# Fitting a helical minibinder to an SRPBCC family protein

The target is an SRPBCC family protein from Alphaproteobacteria, and the sequence shown may be just one domain of it.

Target: MAIETQSSIFVRAPVEKAFAFALGFDAPSIVRKRGPLPGVKSVSGTTGAWSSAGQKRKLTLTDGSGVEETLIEVGPSSYKYRVGALTGPFKFLVKEMNASFEVEPRKDGSMLTWTYAFTPASPLAAPVVSFIADALWPQWMDAALERMKDALEAK

The binder is an 87-residue miniprotein that meets it with two helices.

Starting design: KKKDKEKKKKKFKKKFEKTKKQIGKLKKAKDELEKFEDKKDDKGDKDDSDEEDEDIIEVLKVIKEILAELYAKELKLQKKLEKILRK

The predicted pose of the binder on its target:
């Protein structure tokens, strides 16, 4: 059974600009280490333009481990991706993660919502995954969303 | 000045209590895993337990790393509170 968490932020940017940024941001500059959760060090091996379902890319994380992301769905103002092929210690906690970005129009801007659904590696890992999803992951997402807001609103 | 001191005290005390609760929750998860590992050995699941024992050991390592960071945060907050109370 999947364990879910999400975070949202308001940005003073139109939906198209916010969505293009949410899909195309520079991951190392936006997703940084927070406490025991790693950031992104580099992105490699991107198939295609990272714009359509089935495309993949590899992330090297700041702890030296890696993951693979696969685009599952790309809509006009939302996308879904899957995180798998973990090589670090997190692989013993989580089999895969399914994530999404949704961008909705608001007066004078847009609301960005970032959702993660964790599939625990086993029932034994589930309490630890639940702790991470409740106590750590939202703060990690909030920090990244603030950096996205800063970048979007600086232009 | 007295109002600012009380604001900082409440802020750090709230963070300290939150960190303490997080440590307690994660220690409970750790204890459950260790208890489950002990029960498996008693029931004689030797062939299957070799792979699951390695997974449990690795999960416990991750828990211990997270706990170490939480304990360090707790200590830092405690020292900040002690400095506020001295003044």
């Amino acid at each position: 059974m999947a364990i879910e968490t999400q975070s949202s932020i308001f940005v003073r940017a139109p939906v198209e600009k916010a969505f293009a940024f949410a899909l195309g941001f520079d991951a190392p500059s936006i997703v940084r280490k927070r406490g025991p959760l790693p950031g992104v060090k580099s992105v490699s091996g991107t198939t295609g333009a990272w714009s359509s379902a089935g495309q993949k890319r590899k992330l090297t994380l700041t702890d030296g481990s890696g993951v693979e992301e696969t685009l599952i769905e790309v809509g006009p103002s939302s996308y879904k991706y899957r995180v798998g092929a973990l090589t670090g210690p997190f692989k013993f906690l989580v089999k895969e993660m399914n994530a999404s970005f949704e961008v909705e129009p608001r007066k004078d801007g847009s609301m960005l919502t970032w959702t993660y659904a964790f599939t625990p590696a086993s029932p034994l890992a589930a309490p630890v995954v639940s702790f991470i999803a409740d106590a750590l992951w939202p703060q990690w997402m909030d920090a990244a969303l603030e950096r996205m807001k800063d970048a979007l609103e600086a232009k | 000045k007295k109002k600012d001191k009380e604001k900082k005290k409440k802020k750090f005390k709230k963070k300290f209590e939150k960190t303490k609760k997080q440590i307690g929750k994660l220690k409970k998860a750790k204890d459950e895993l260790e208890k489950f590992e002990d029960k498996k050995d008693d029931k004689g699941d030797k062939d299957d337990s070799d792979e699951e024992d390695e997974d449990i050991i690795e999960v416990l390592k991750v828990i211990k790393e997270i706990l170490a960071e939480l304990y360090a945060k707790e200590l830092k907050l405690q020292k900040k509170l002690e400095k506020i109370l001295r003044k």

The site is mostly nonpolar. Target helices supply Pro89, Phe92 and Leu93, along with a stretch from Leu124 to Gln139 that includes Pro127, Val128, Phe131 and Ile132. A loop adds Gly35 and Pro36.

All structures and outcomes here are computed, not measured. Each variant is compared with the parent, the best design so far, and every edit is to the binder.

## E58I and E65W

What do E58I and E65W do to predicted affinity? They lower it sharply.

Both sit on the binder's second helix, where Glu58 rests against the target's Phe92 and Glu65 has no lasting contact. Nonpolar replacements look reasonable for this site, but the variant cannot be placed reliably on the target, and neither edit can be singled out.

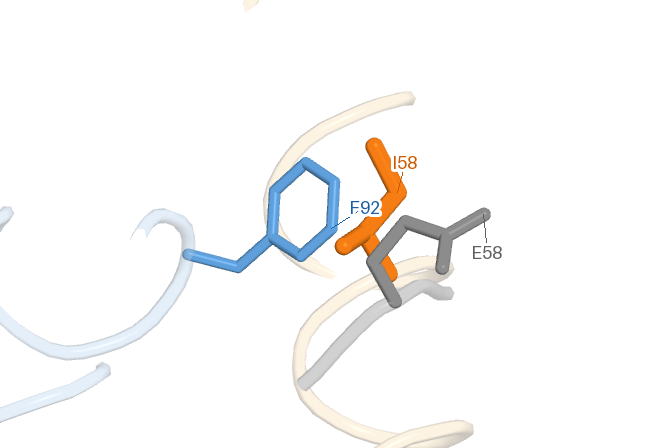
E58I beside the target's Phe92, with the old side chain gray, the new one orange and target residues blue. The close-ups each come from a single predicted structure, whose polar contacts are dashed; some don't hold up in repeat predictions, and the text doesn't count them.

## L26F and E58Y

Do L26F and E58Y disrupt association with the target? Yes, the prediction is severe disruption.

Leu26, on the first helix, lies against the target's Phe131, and Glu58 against Phe92. The edits offer each ring an aromatic partner, yet no dependable binding mode emerges. One of the new rings may not fit the available space.

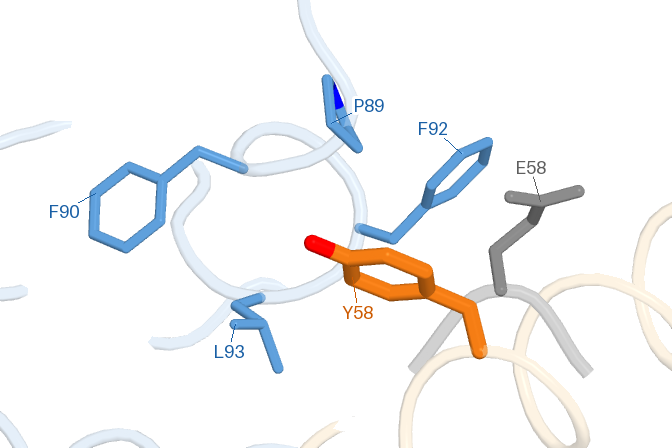
E58Y with the target's Pro89, Phe90, Phe92 and Leu93.

## Q22V and L33F

Is predicted binding enhanced by Q22V and L33F? No, it is greatly diminished.

On the first helix, Gln22 covers the target's Phe131 and Ala135, while Leu33 meets Leu124. Valine shortens one side chain and phenylalanine enlarges the other. The variant's placement is too uncertain to show which matters.

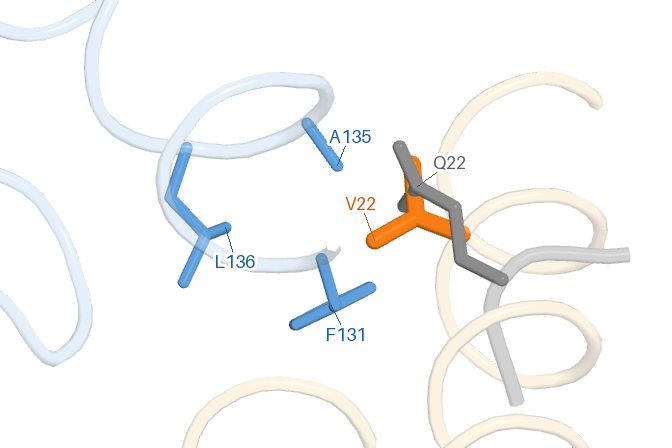
Q22V with the target's Phe131, Ala135 and Leu136.

## Q22F and V62F

Are Q22F and V62F harmful or helpful to the modelled complex? Very harmful.

Val62, on the second helix, nestles against the target's Pro89 and Leu93. Rigid rings here and at position 22 could hold the helices off the surface, though without a trustworthy model of the complex that remains a guess.

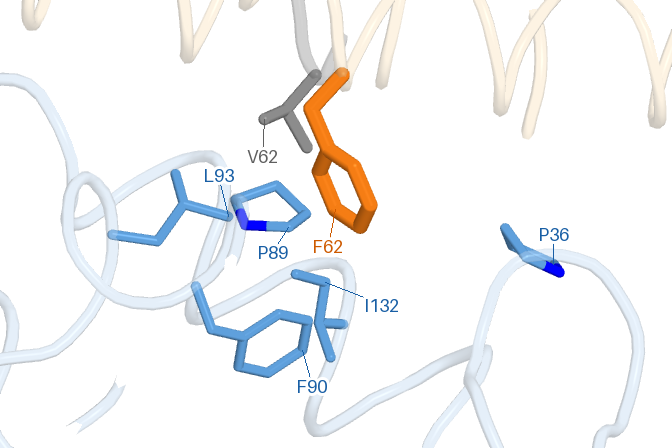
V62F with the target's Pro36, Pro89, Phe90, Leu93 and Ile132.

## K25W and I66Q

What should we expect K25W and I66Q to do to binding? Probably weaken it a great deal.

Lys25 leans on the target's Phe131, and Ile66 touches Pro36, Ile132 and Leu136. The variant finds no convincing position. A polar amide among three nonpolar neighbors is a plausible cost, but the bulky tryptophan could also contribute.

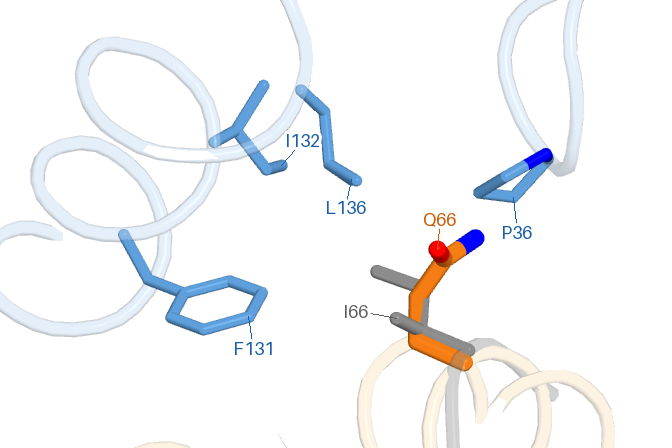
I66Q, laid onto the parent's pose, with the target's Pro36, Phe131, Ile132 and Leu136.

## Q22Y and L33F

Are Q22Y and L33F likely to strengthen binding? No, they are predicted to weaken it drastically.

Rings replace the side chains facing the target's Phe131, Ala135 and Leu124, and again the docking is unreliable. Tyrosine fares like valine at position 22, but both come with L33F, so the fault could lie at either position.

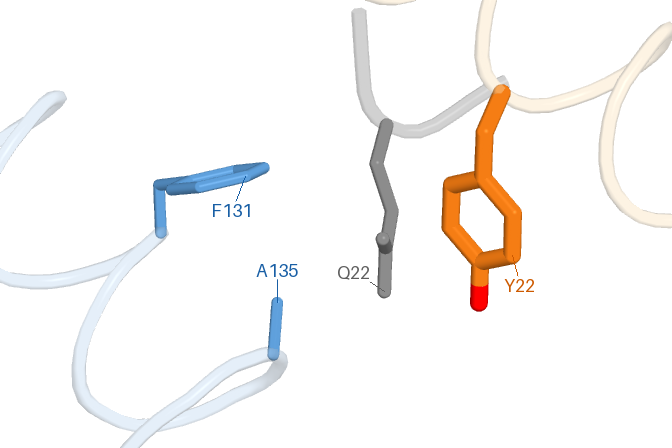
Q22Y, laid onto the parent's pose, with the target's Phe131 and Ala135.

## K25Y and A29G

What do K25Y and A29G do to predicted affinity? They lower it steeply.

Ala29, a helical turn beyond Lys25, only grazes the target's Pro127 and Val128. Glycine removes that contact surface and tends to loosen helices, while tyrosine puts a rigid ring beside Phe131. Either might explain why no clear complex appears.

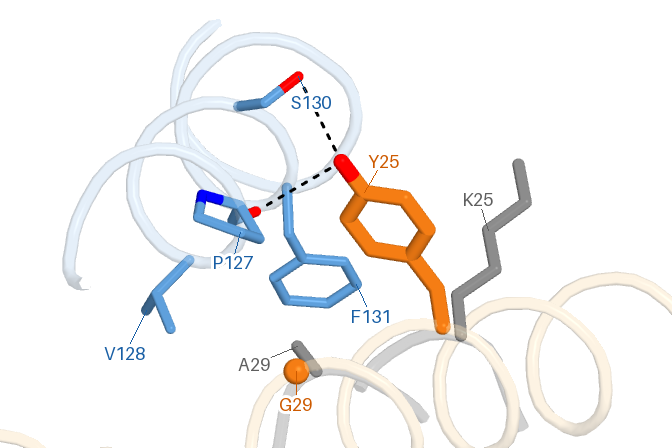
K25Y and A29G with the target's Pro127, Val128, Ser130 and Phe131.

## Q22A and V59L

Do Q22A and V59L disrupt association? Yes, it is predicted to weaken, though less severely than in the earlier variants.

Ala22 keeps the target's Phe131 but no longer reaches Ala135. On the second helix, Leu59 keeps Leu93 and trades Phe92 for Ala125. The shorter reach at 22 or the altered shape at 59 may account for the decline.

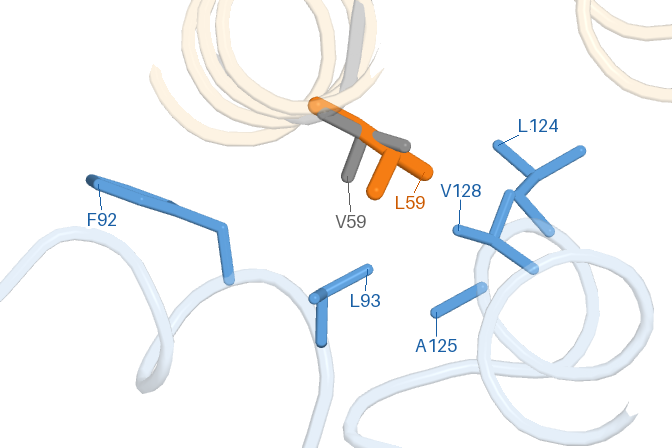
V59L with the target's Phe92, Leu93, Leu124, Ala125 and Val128.

## Q22M and I66Y

Is predicted binding enhanced by Q22M and I66Y? No, it falls a long way.

Methionine is close to glutamine in size, whereas tyrosine is much larger than the isoleucine fitted among the target's Pro36, Ile132 and Leu136. A poor fit at 66 is a reasonable suspicion, but the edits come together and yield no credible arrangement to inspect.

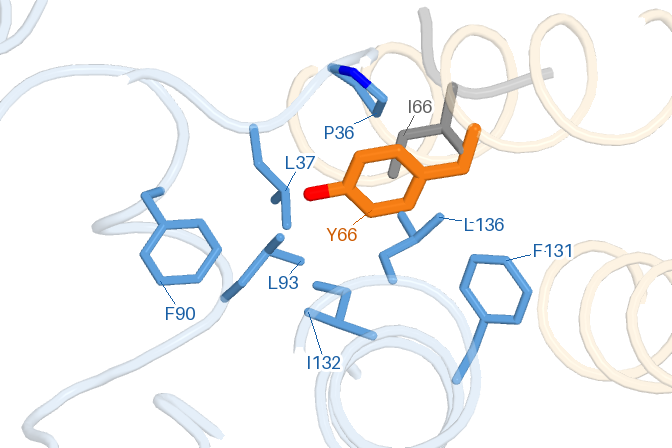
I66Y with the target's Pro36, Leu37, Phe90, Leu93, Phe131, Ile132 and Leu136.

## K18L and L70Q

Are K18L and L70Q harmful or helpful? The prediction is that they do heavy harm.

Lys18, on the first helix, just brushes the target's Gln139, while Leu70, on the second, presses against Phe131. The variant has no well-defined position. Putting a polar group against that ring seems the likelier cost, although this pair cannot establish it.

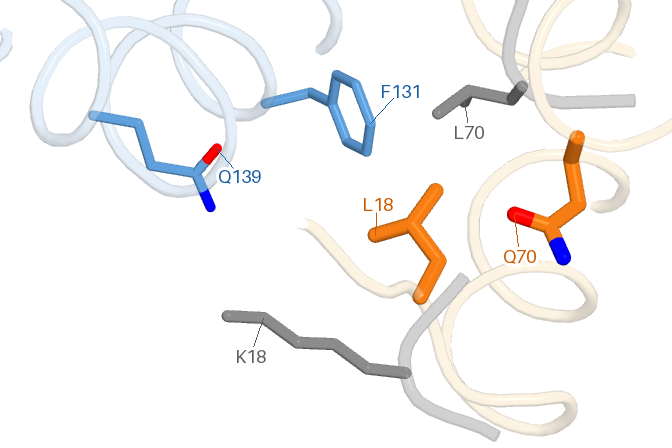
K18L and L70Q, laid onto the parent's pose, with the target's Phe131 and Gln139.

## E58Y and I63V

What should we expect E58Y and I63V to do to binding? Probably little or nothing, so the parent stays.

Tyr58 keeps the contact with the target's Phe92, and the smaller Val63 still reaches Val128. Both seem tolerated, unless their effects cancel. This shifts suspicion toward L26F in the earlier variant containing E58Y.

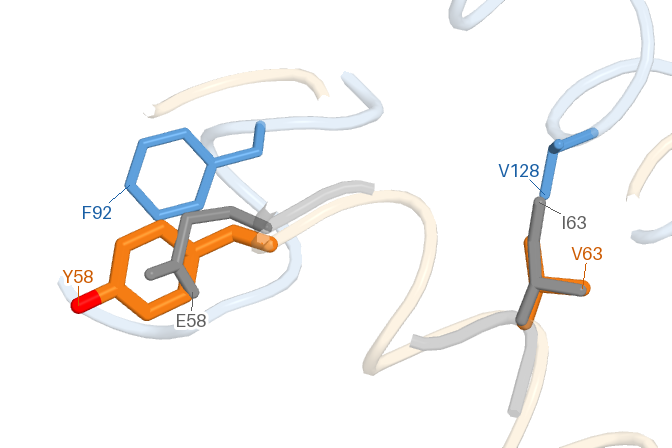
E58Y and I63V with the target's Phe92 and Val128.

## I66V

Is I66V likely to strengthen binding? No, it is predicted to weaken it greatly.

This lone edit removes a single carbon from the side chain facing the target's Pro36, Ile132 and Leu136, and the binder can no longer be positioned with confidence. Taken with the glutamine and tyrosine variants, it suggests that this spot needs isoleucine's size and shape as well as its nonpolar character.

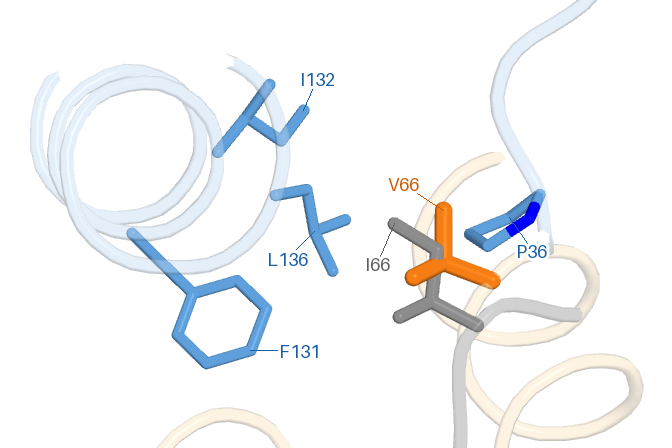
I66V with the target's Pro36, Phe131, Ile132 and Leu136.

## V62I

What does V62I do to predicted affinity? It raises it, and this variant becomes the parent.

Ile62 touches the same target residues as valine, Pro89 and Leu93. Its extra carbon probably fills the space between them more snugly, without the bulk of the phenylalanine tried earlier.

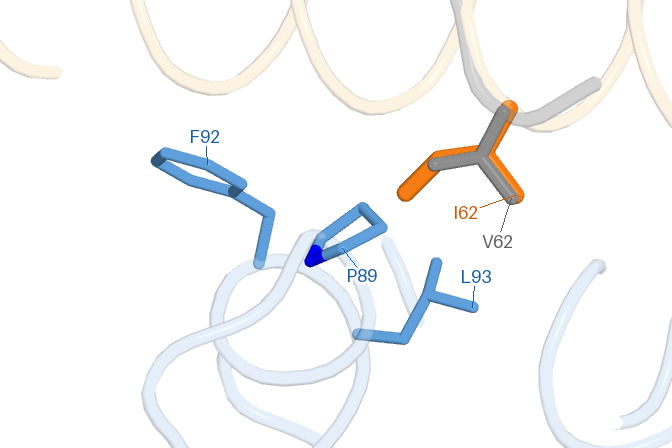
V62I with the target's Pro89, Phe92 and Leu93.

## L26H and L33I

Do L26H and L33I disrupt association? Yes, badly, according to the prediction.

Histidine brings a polar ring to the target's Phe131, and isoleucine moves a branch closer to the binder's backbone opposite Leu124. No reliable complex results. One or both leucines may be needed for their particular shape.

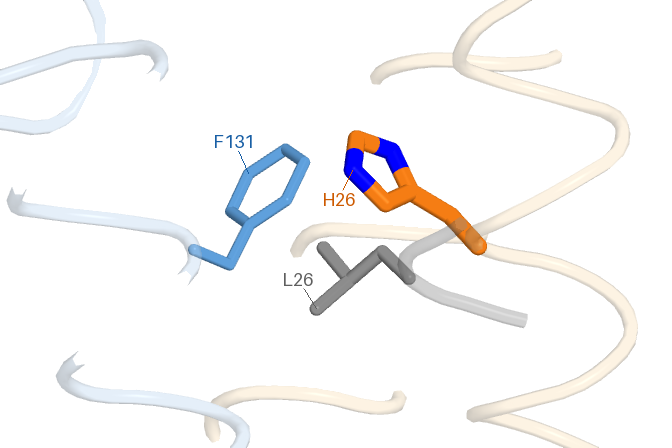
L26H, laid onto the parent's pose, with the target's Phe131.

## L33F and F36D

Is predicted binding enhanced by L33F and F36D? No, it is diminished.

In the parent, Leu33 and Phe36 on the first helix join Ile56 on the second around the target's Leu124. Here the binder shifts, and both Phe33 and the unedited Ile56 lose steady contact with it. Asp36 still touches Leu124, but a carboxylate is a poor partner for leucine. Opening this nonpolar cluster probably explains the loss.

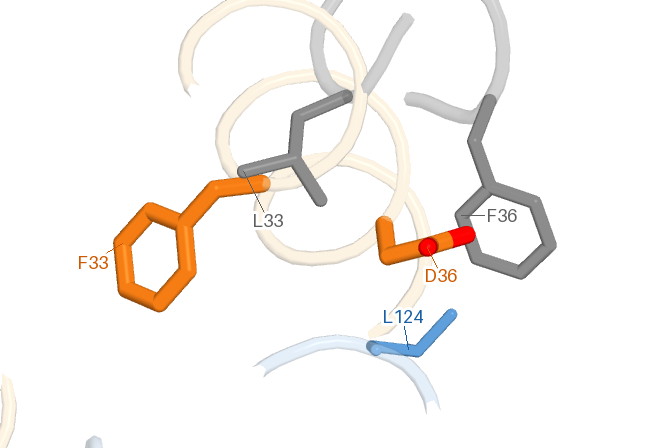
L33F and F36D with the target's Leu124.

## V59I and E65W

Are V59I and E65W harmful or helpful to the modelled complex? Helpful, and both are carried forward.

In the current parent, Val59 contacts only the target's Leu93. Ile59 adds Leu124 and Ala125, and Trp65 lies against Pro36, where glutamate had no lasting partner. Both extend nonpolar contact, so neither gets sole credit. E65W fared badly alongside E58I, which suggests its effect depends on the surrounding residues or that E58I was the problem.

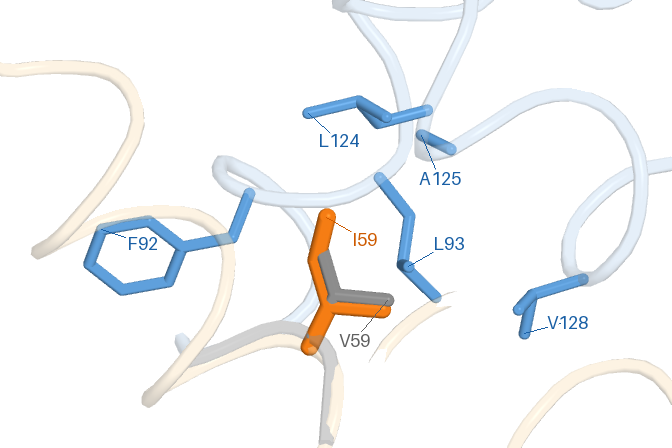
V59I with the target's Phe92, Leu93, Leu124, Ala125 and Val128.

## K18L and A29Q

What should we expect K18L and A29Q to do to binding? Probably strengthen it, so both edits are kept.

Where alanine only skimmed the target's Pro127, Gln29 rests on it and makes a hydrogen bond to its backbone. The binder's Glu69 also gains contact with the target's Gly35. Position 18 has no steady contact before or after, making Gln29 the more apparent explanation, though it is not tested alone.

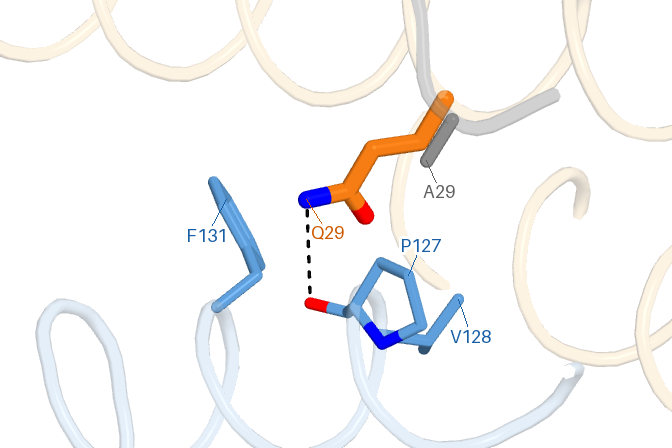
A29Q with the target's Pro127, Val128 and Phe131.

## What this target wants from a binder

The best design carries K18L, A29Q, V59I, V62I and E65W. It is predicted to bind far better than the start, with a confidently modelled interface.

Final design: KKKDKEKKKKKFKKKFELTKKQIGKLKKQKDELEKFEDKKDDKGDKDDSDEEDEDIIEILKIIKWILAELYAKELKLQKKLEKILRK

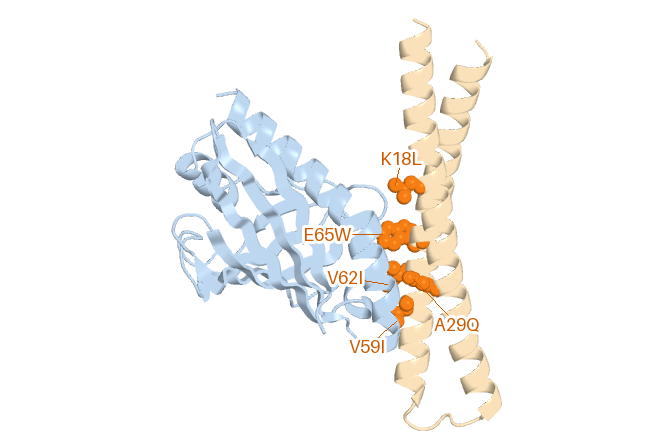
The final complex, with the target pale blue, the binder pale orange and side chains that differ from the start as orange spheres.

The predictions favor closely fitted aliphatic side chains along the binder's second helix. The clearest evidence is for Ile62, against the target's Pro89 and Leu93, and Ile66, among Pro36, Ile132 and Leu136. At each, isoleucine outperforms valine in a single edit. Ile59 and Trp65 are favored as a pair, while positions 58 and 63 appear to allow some latitude.

Elsewhere, the predictions favor keeping the binder's Gln22, Lys25, Leu26 and Leu70 around the target's Phe131, and its Leu33, Phe36 and Ile56 around Leu124. Position 29 appears to suit a side chain that can donate a hydrogen bond to the backbone of Pro127.

Variants with rings at 22, 25, 26, 33, 62 or 66, polar replacements at 36, 66 or 70, or glycine at 29 all fare worse in the predictions. Those edits come in pairs, so treat each as a caution. On this nonpolar site, the computed gains come from filling small gaps and adding contacts while leaving the existing packing largely in place.